Designing a minibinder for a Nitrospira HPt domain-containing protein

A methionine lies amid the leucines and phenylalanines of this site, on a helical face bordered by charged residues and a loop with two aspartates. The target is an HPt domain-containing protein from Nitrospira, possibly just one domain of it, and the binder is a helical miniprotein of 72 residues.

Target sequence: MSEYAAILDLPAALNRLDGDKELFLTLAGMFLERTVQDIVSIRAALDAHDLPRLAKEAHRLKGSAMEFCAAPMVEAAKQLEHSARSGVANDMSVLYGTMQQELDRLTTALEAIIHTGFPE

Starting design: MRLRELLDEAERRVREAEEEVKASGPGAERYRKGFRRIRRKLEKGKRALDEGDEEPSIKAIRAADAFLVILF

The two are predicted to dock like this:
């Protein structure tokens, strides 16, 4: 079992890419670059109470996390997206915090794979 | 939709995405490597499909989809 198994299903993510580790690393780098702006956009939407924008940005992040088979991140993004679409704001700051926490876990794992290599 | 049509569509989407990225400015070296790898997979899939082997085409379309999702 890889030390990343609680964060993403790395065998499944590689299988989606035909086992292409170099492509995986390229996609991981692209994701890491984009998430900097994604967080800024999501935070801005939350602060502005722009629920349609928040739902749209959460949906996009969910899609990216699905490609990495990162179920906890997918679930966190899904919950934020659902809350934004429903217009029920009761726990939205909590859901954002959870999403941010899972994103930090995922990005940390991807950074480690890029710099240290794939686990055996 | 036939697998060959899906493969042609994936090739078109990748080509269009590459032109959009080039138009966005310099510093796209990371993307160039990714586009090259995806194009090679799609070409391999096309050749395999011509010989009746569908699996490489399915895998190439899946990889192209993943790449485009993360790119945009």
């Amino acid at each position: 079992m890889s030390e990343y198994a609680a964060i993403l299903d790395l065998p499944a993510a590689l299988n989606r890419l035909d086992g292409d580790k170099e492509l995986f690393l390229t996609l991981a780098g692209m994701f890491l670059e984009r998430t900097v702006q994604d967080i800024v956009s999501i935070r801005a939407a939350l602060d502005a109470h722009d629920l349609p924008r928040l739902a749209k940005e959460a949906h996009r992040l969910k899609g990216s996390a699905m490609e990495f088979c990162a179920a906890p991140m997918v679930e966190a993004a899904k919950q934020l997206e659902h809350s934004a679409r429903s217009g029920v704001a009761n726990d939205m700051s909590v859901l954002y915090g959870t999403m941010q926490q899972e994103l930090d876990r995922l990005t940390t794992a991807l950074e480690a794979i890029i710099h240290t290599g794939f686990p055996e | 939709m036939r697998l060959r049509e899906l493969l042609d569509e994936a090739e078109r989407r990748v080509r269009e995405a590459e032109e959009e990225v080039k138009a966005s400015g310099p510093g796209a070296e990371r993307y160039r490597k990714g586009f090259r790898r995806i194009r090679r997979k799609l070409e391999k899939g096309k050749r395999a499909l011509d010989e009746g082997d569908e699996e490489p085409s399915i895998k190439a379309i899946r990889a192209a989809d993943a790449f485009l999702v993360i790119l945009f």

All structures and shifts in binding here come from computer modelling, and none has been measured. Each mutant is made from, and compared with, the working design, meaning the best so far. Changes are always in the binder, and target residues are marked as such.

1. How do Ala28Thr and Lys59Gln affect the bound state? It is predicted to be stabilised. Ala28, in a loop, has no steady contact, whereas threonine hydrogen-bonds to and rests against target Glu33. On helix 3, Gln59 still touches target Asp18 but gives up the lysine's salt bridge, and Arg62 now pairs with that aspartate. The new hydrogen bond may help, though neither change is tested alone. Both enter the working design.

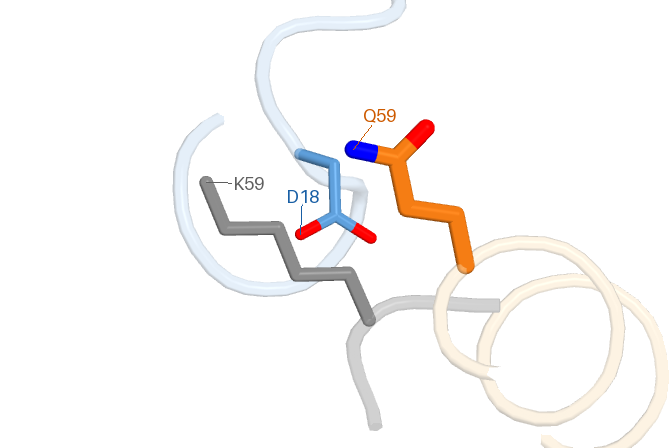
Lys59Gln beside target Asp18, with the old side chain in gray, the new one in orange and target residues in blue. Throughout, dashed lines are the polar contacts of just the one model drawn; a bond that most other predictions lack is treated as absent in the text.

2. In which direction does binding move with Lys41Leu and Arg62Asn? Downward, in the prediction. Lys41 on helix 2 and Arg62 on helix 3 form salt bridges with target Asp20 and Asp18 respectively. Leucine only grazes target Asp20 and Leu23, and asparagine hardly reaches target Arg16. Taking two positive partners from the acidic loop is the likely cost, and the mutant is dropped.

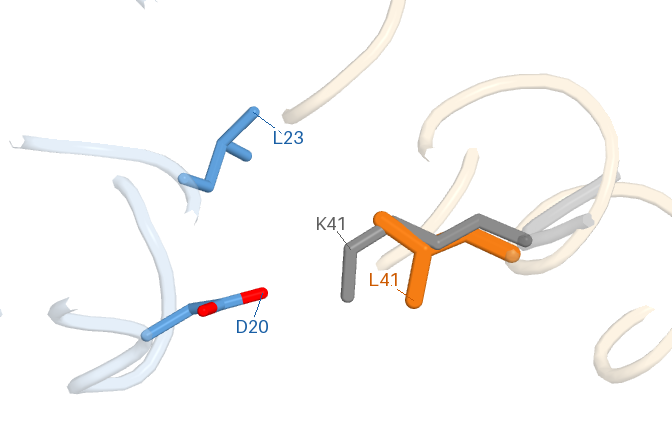
Lys41Leu with target Asp20 and Leu23.

3. Is the pair Arg30Leu and Arg62His neutral for binding? Yes, it is modelled as about neutral. On helix 2, Leu30 loses the arginine's salt bridge to target Glu33 but lies against target Thr26, Gly29 and Met30. His62 loses the bridge to target Asp18. Either these bridges are individually dispensable or the new packing compensates. The working design stands.

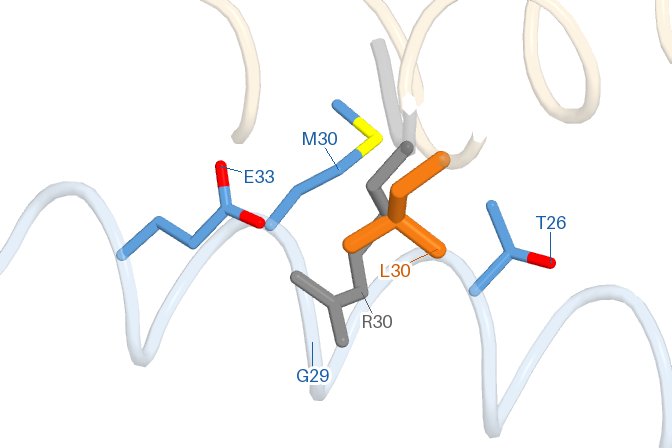
Arg30Leu with target Thr26, Gly29, Met30 and Glu33.

4. Would a mutant with Gly34Tyr and Ala63Phe bind more weakly or more strongly? Far more weakly, by prediction. Both small residues scarcely meet the target. Tyr34 on helix 2 spreads over target Thr26, Gly29, Met30 and Glu33 with two hydrogen bonds, while Phe63 on helix 3 presses on target Leu23, Thr26 and Leu27. However, Arg30 loses packing and Arg37 loses its bridge to target Asp20. The two rings may crowd out existing contacts, and neither is kept.

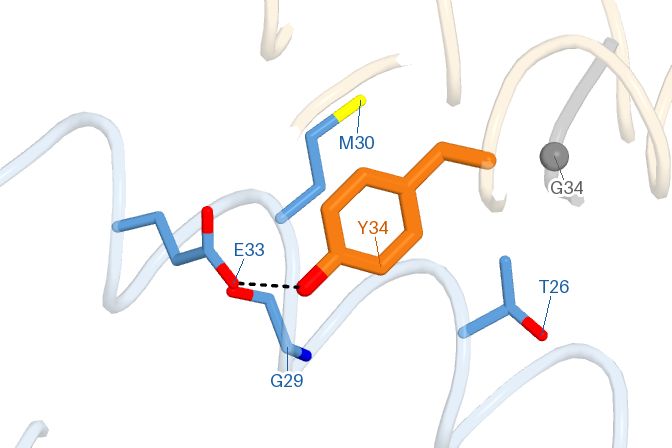
Gly34Tyr with target Thr26, Gly29, Met30 and Glu33.

5. Are Arg37Tyr and Gln59Lys likely to make the binder stickier? No, predicted binding is about unchanged. On helix 2, Tyr37 trades salt bridges with target Asp20 and Glu22 for a hydrogen bond to the aspartate, and still lies against target Glu22 and Leu23. The restored Lys59 touches target Asp18 without a salt bridge. A neutral hydrogen-bond donor seems adequate at 37, but the working design stays.

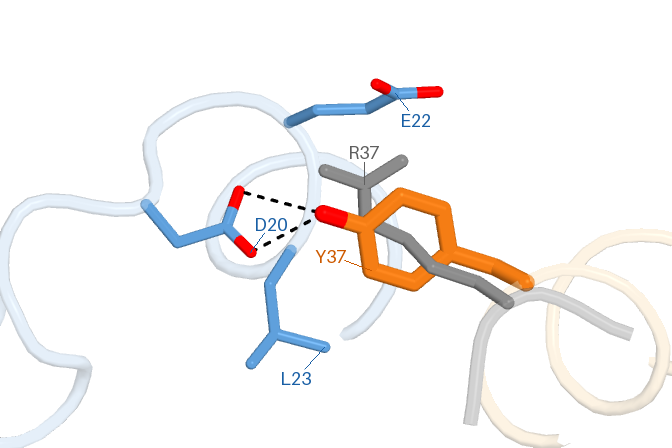
Arg37Tyr with target Asp20, Glu22 and Leu23.

6. Do Gly27Leu and Ala63His make a better or a worse binder? A better one, according to the model. Loop position 27 has no steady contact before or after. Where Ala63 just brushes target Leu23, histidine nestles against target Leu17 and Leu23 and hydrogen-bonds to both the Leu17 backbone and Asp18. A compact polar ring plausibly suits this border between hydrophobic and acidic surface, although Leu27 could contribute indirectly. Both changes are carried forward.

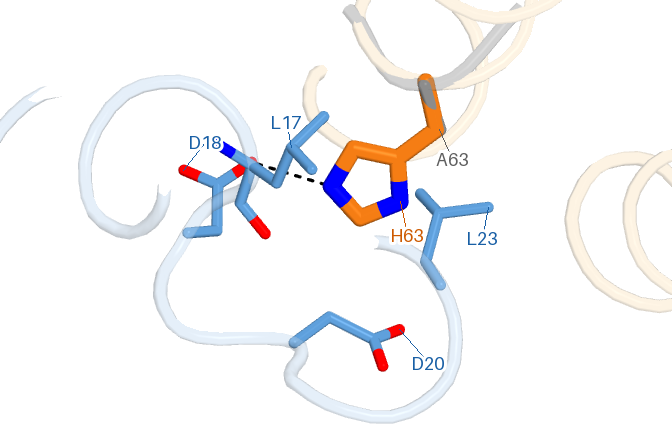
Ala63His with target Leu17, Asp18, Asp20 and Leu23.

7. What do Thr28Tyr and His63Arg do to the bound state? It is predicted to be greatly destabilised. Tyr28 loses the threonine's hold on target Glu33, and nearby Arg30 loses packing. Arg63 keeps the backbone hydrogen bond to target Leu17 and forms salt bridges with target Asp18 and Asp20, but no longer packs against that leucine. The added charge pairs apparently cannot make up for the lost fit. The mutant is set aside.

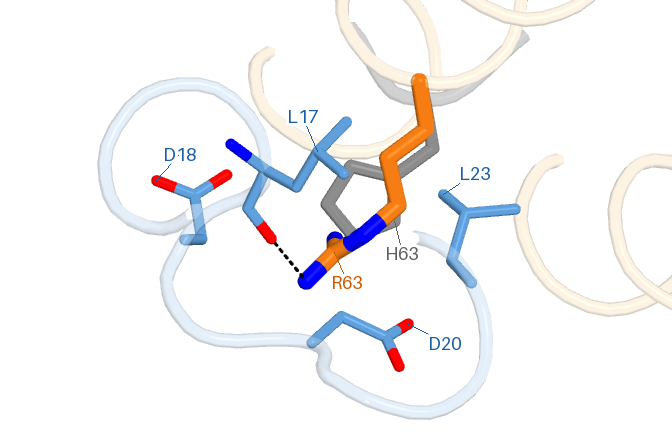
His63Arg with target Leu17, Asp18, Asp20 and Leu23.

8. Which way do Ala66Gln and Phe67Tyr shift binding? Computed binding deteriorates. On helix 3, Gln66 replaces a marginal contact with hydrogen bonds to target Glu67 and the backbone of target Arg16. Tyr67 extends the phenylalanine's packing on target Leu27 and Met30 to Leu23 and Thr26. Its hydroxyl may be poorly suited to this largely hydrophobic patch, and Arg30 also loses its bridge to target Glu33. Neither change is retained.

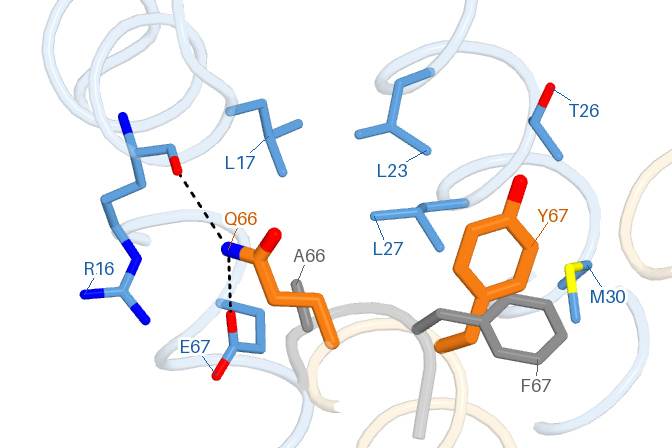
Phe67Tyr and Ala66Gln with target Arg16, Leu17, Leu23, Thr26, Leu27, Met30 and Glu67.

9. Are Leu6Arg and Tyr31Gln neutral as far as binding goes? No, they are predicted to be beneficial. Position 6 on helix 1 has no steady target contact with either residue. Tyr31 on helix 2 rests on target Met30 and Glu33, which glutamine only skims. The contacts do not explain the gain. Both changes join the working design.

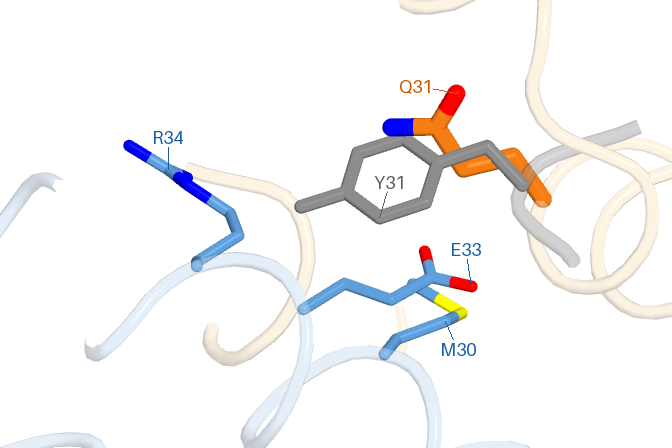
Tyr31Gln with target Met30, Glu33 and Arg34.

10. Would Lys41Leu with Leu71Glu weaken or strengthen binding? The model expects it to be much weaker. Leu41 again forfeits the bridge to target Asp20. At the end of helix 3, Glu71 keeps the leucine's contact with target Met30 and its backbone hydrogen bond to target Arg34, but puts a charge against the nonpolar methionine. Either change could be costly, and both are discarded.

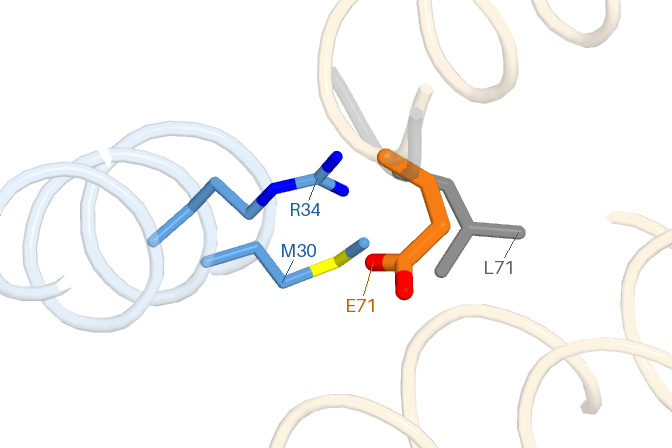
Leu71Glu with target Met30 and Arg34.

11. Should Arg62Lys and Phe72Ile make the binder stickier? No, it is expected to stay much the same. Lysine preserves the salt bridge to target Asp18. The terminal residue hydrogen-bonds to target Arg60 through its backbone, which isoleucine does as well as phenylalanine. Both interactions survive, probably explaining the tie, and the working design is unchanged.

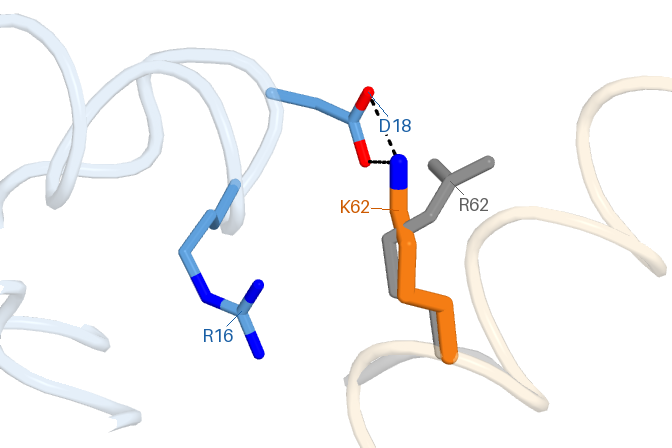
Arg62Lys with target Arg16 and Asp18.

12. Is the binder better or worse with Gln59Asn and His63Tyr? Worse, in the prediction. The shorter Asn59 almost loses touch with target Asp18. Tyr63 lies against target Leu17, Asp18 and Leu23 but makes neither of the histidine's hydrogen bonds, and Arg62 loses its salt bridge. The combined loosening around target Asp18 is a plausible cause. The mutant is dropped.

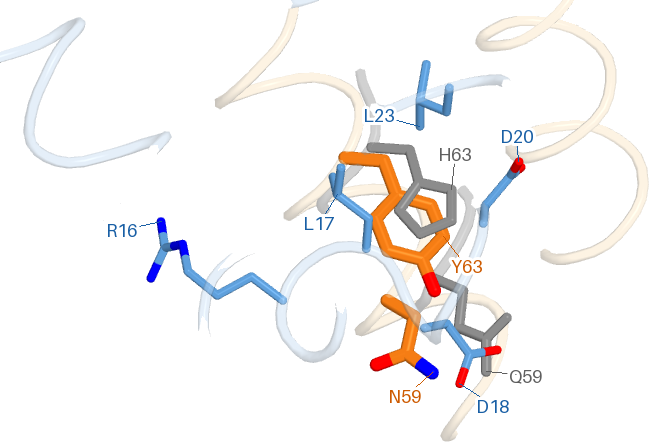
His63Tyr and Gln59Asn with target Arg16, Leu17, Asp18, Asp20 and Leu23.

13. How does the bound state respond to Lys33Glu and His63Tyr? Its modelled stability is essentially unaltered. On helix 2, Glu33 settles against target Thr26, which the lysine only brushes. This time, with Gln59 present, Tyr63 keeps a hydrogen bond to target Asp18 along with its packing. Tyrosine thus seems tolerable in some company, but the working design keeps histidine and Lys33.

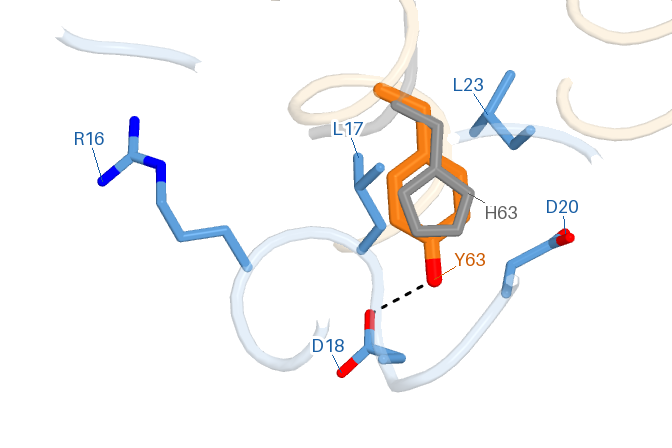
His63Tyr with target Arg16, Leu17, Asp18, Asp20 and Leu23.

14. In which direction do Arg37Glu and Leu71Val move binding? In neither, by prediction. Glu37 loses the arginine's bridge to target Asp20 and its contact with target Leu23. Val71 still meets target Met30, though the backbone hydrogen bond to target Arg34 goes. Position 37 appears permissive, and a smaller hydrophobic residue seems enough at 71. The working design stands.

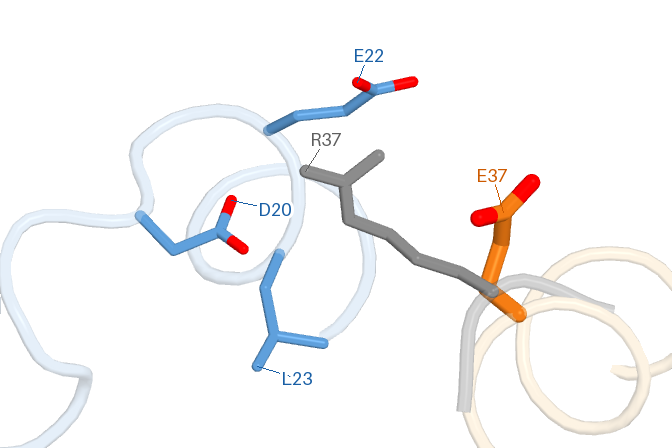
Arg37Glu with target Asp20, Glu22 and Leu23.

15. Are Arg30Met and Val69Asn neutral for binding? Yes, roughly so in the model. The binder's new methionine gives up the bridge to target Glu33 while lying across target Thr26, Gly29, Met30 and Glu33. On helix 3, Asn69 adds a hydrogen bond to target Glu67, which valine simply touches. As with leucine at 30, packing may stand in for the charge pair. Neither change is adopted.

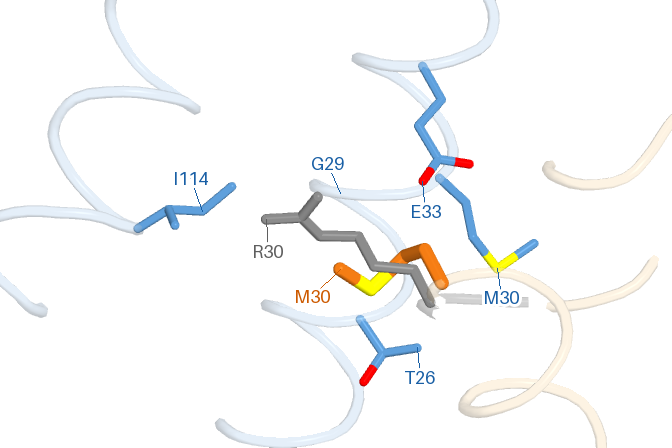
Arg30Met with target Thr26, Gly29, Met30, Glu33 and Ile114.

16. Would Arg62Val and Leu71Arg give weaker or stronger binding? Far weaker, the model predicts. Val62 cannot bridge to target Asp18. Arg71 still touches target Met30, but loses the backbone hydrogen bond and brings a positive charge near target Arg34. Since His62 and Val71 shed the same bonds in neutral mutants, the charge at 71 is a reasonable suspect, though it is not isolated. The mutant is discarded.

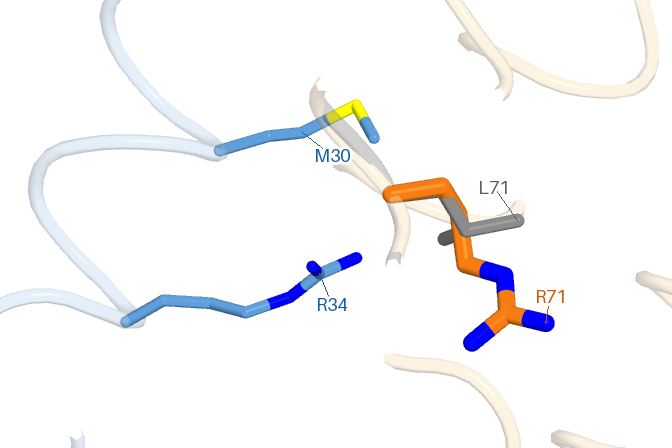
Leu71Arg with target Met30 and Arg34.

The best design overall is mutant 9, which carries Leu6Arg, Gly27Leu, Ala28Thr, Tyr31Gln, Lys59Gln and Ala63His. It is predicted to bind far better than the starting design, with a confidently modelled interface.

Final design: MRLRERLDEAERRVREAEEEVKASGPLTERQRKGFRRIRRKLEKGKRALDEGDEEPSIQAIRHADAFLVILF

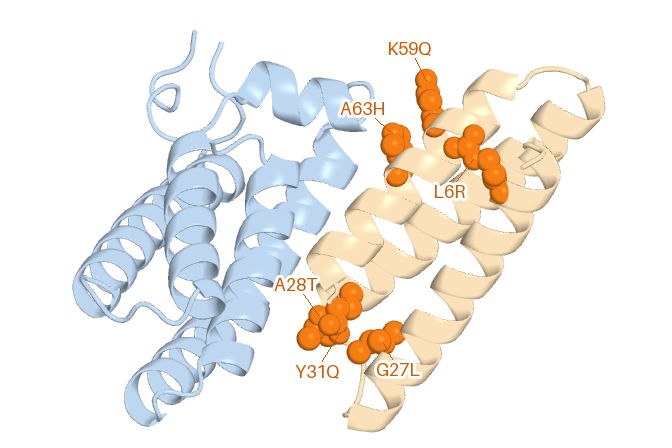
The whole final complex, with the target in pale blue, the binder in pale orange and side chains that differ from the start as orange spheres.

The predictions favor a hydrophobic core on helix 3, with Phe67, Ile70 and Leu71 covering target Met30 and its neighbors. Ile70 is never varied but reaches widely, including to target Leu27, Phe31 and Phe68. Position 71 accepts valine, whereas both mutants with a charge there fare much worse.

At the acidic loop, the predictions favor His63, which combines packing with hydrogen bonds, alongside Gln59 and positive residues at 41 and 62. Both mutants lacking Lys41 do worse, while 62 tolerates lysine or histidine. At the opposite edge, the small polar Thr28 suits target Glu33. Positions 30 and 37 are more forgiving.

Because every change comes paired, the cautions apply to combinations. The predictions disfavor large rings at both 34 and 63, Tyr28 with Arg63, Gln66 with Tyr67, and Asn59 with Tyr63. They favor keeping the existing fit over simply adding contacts.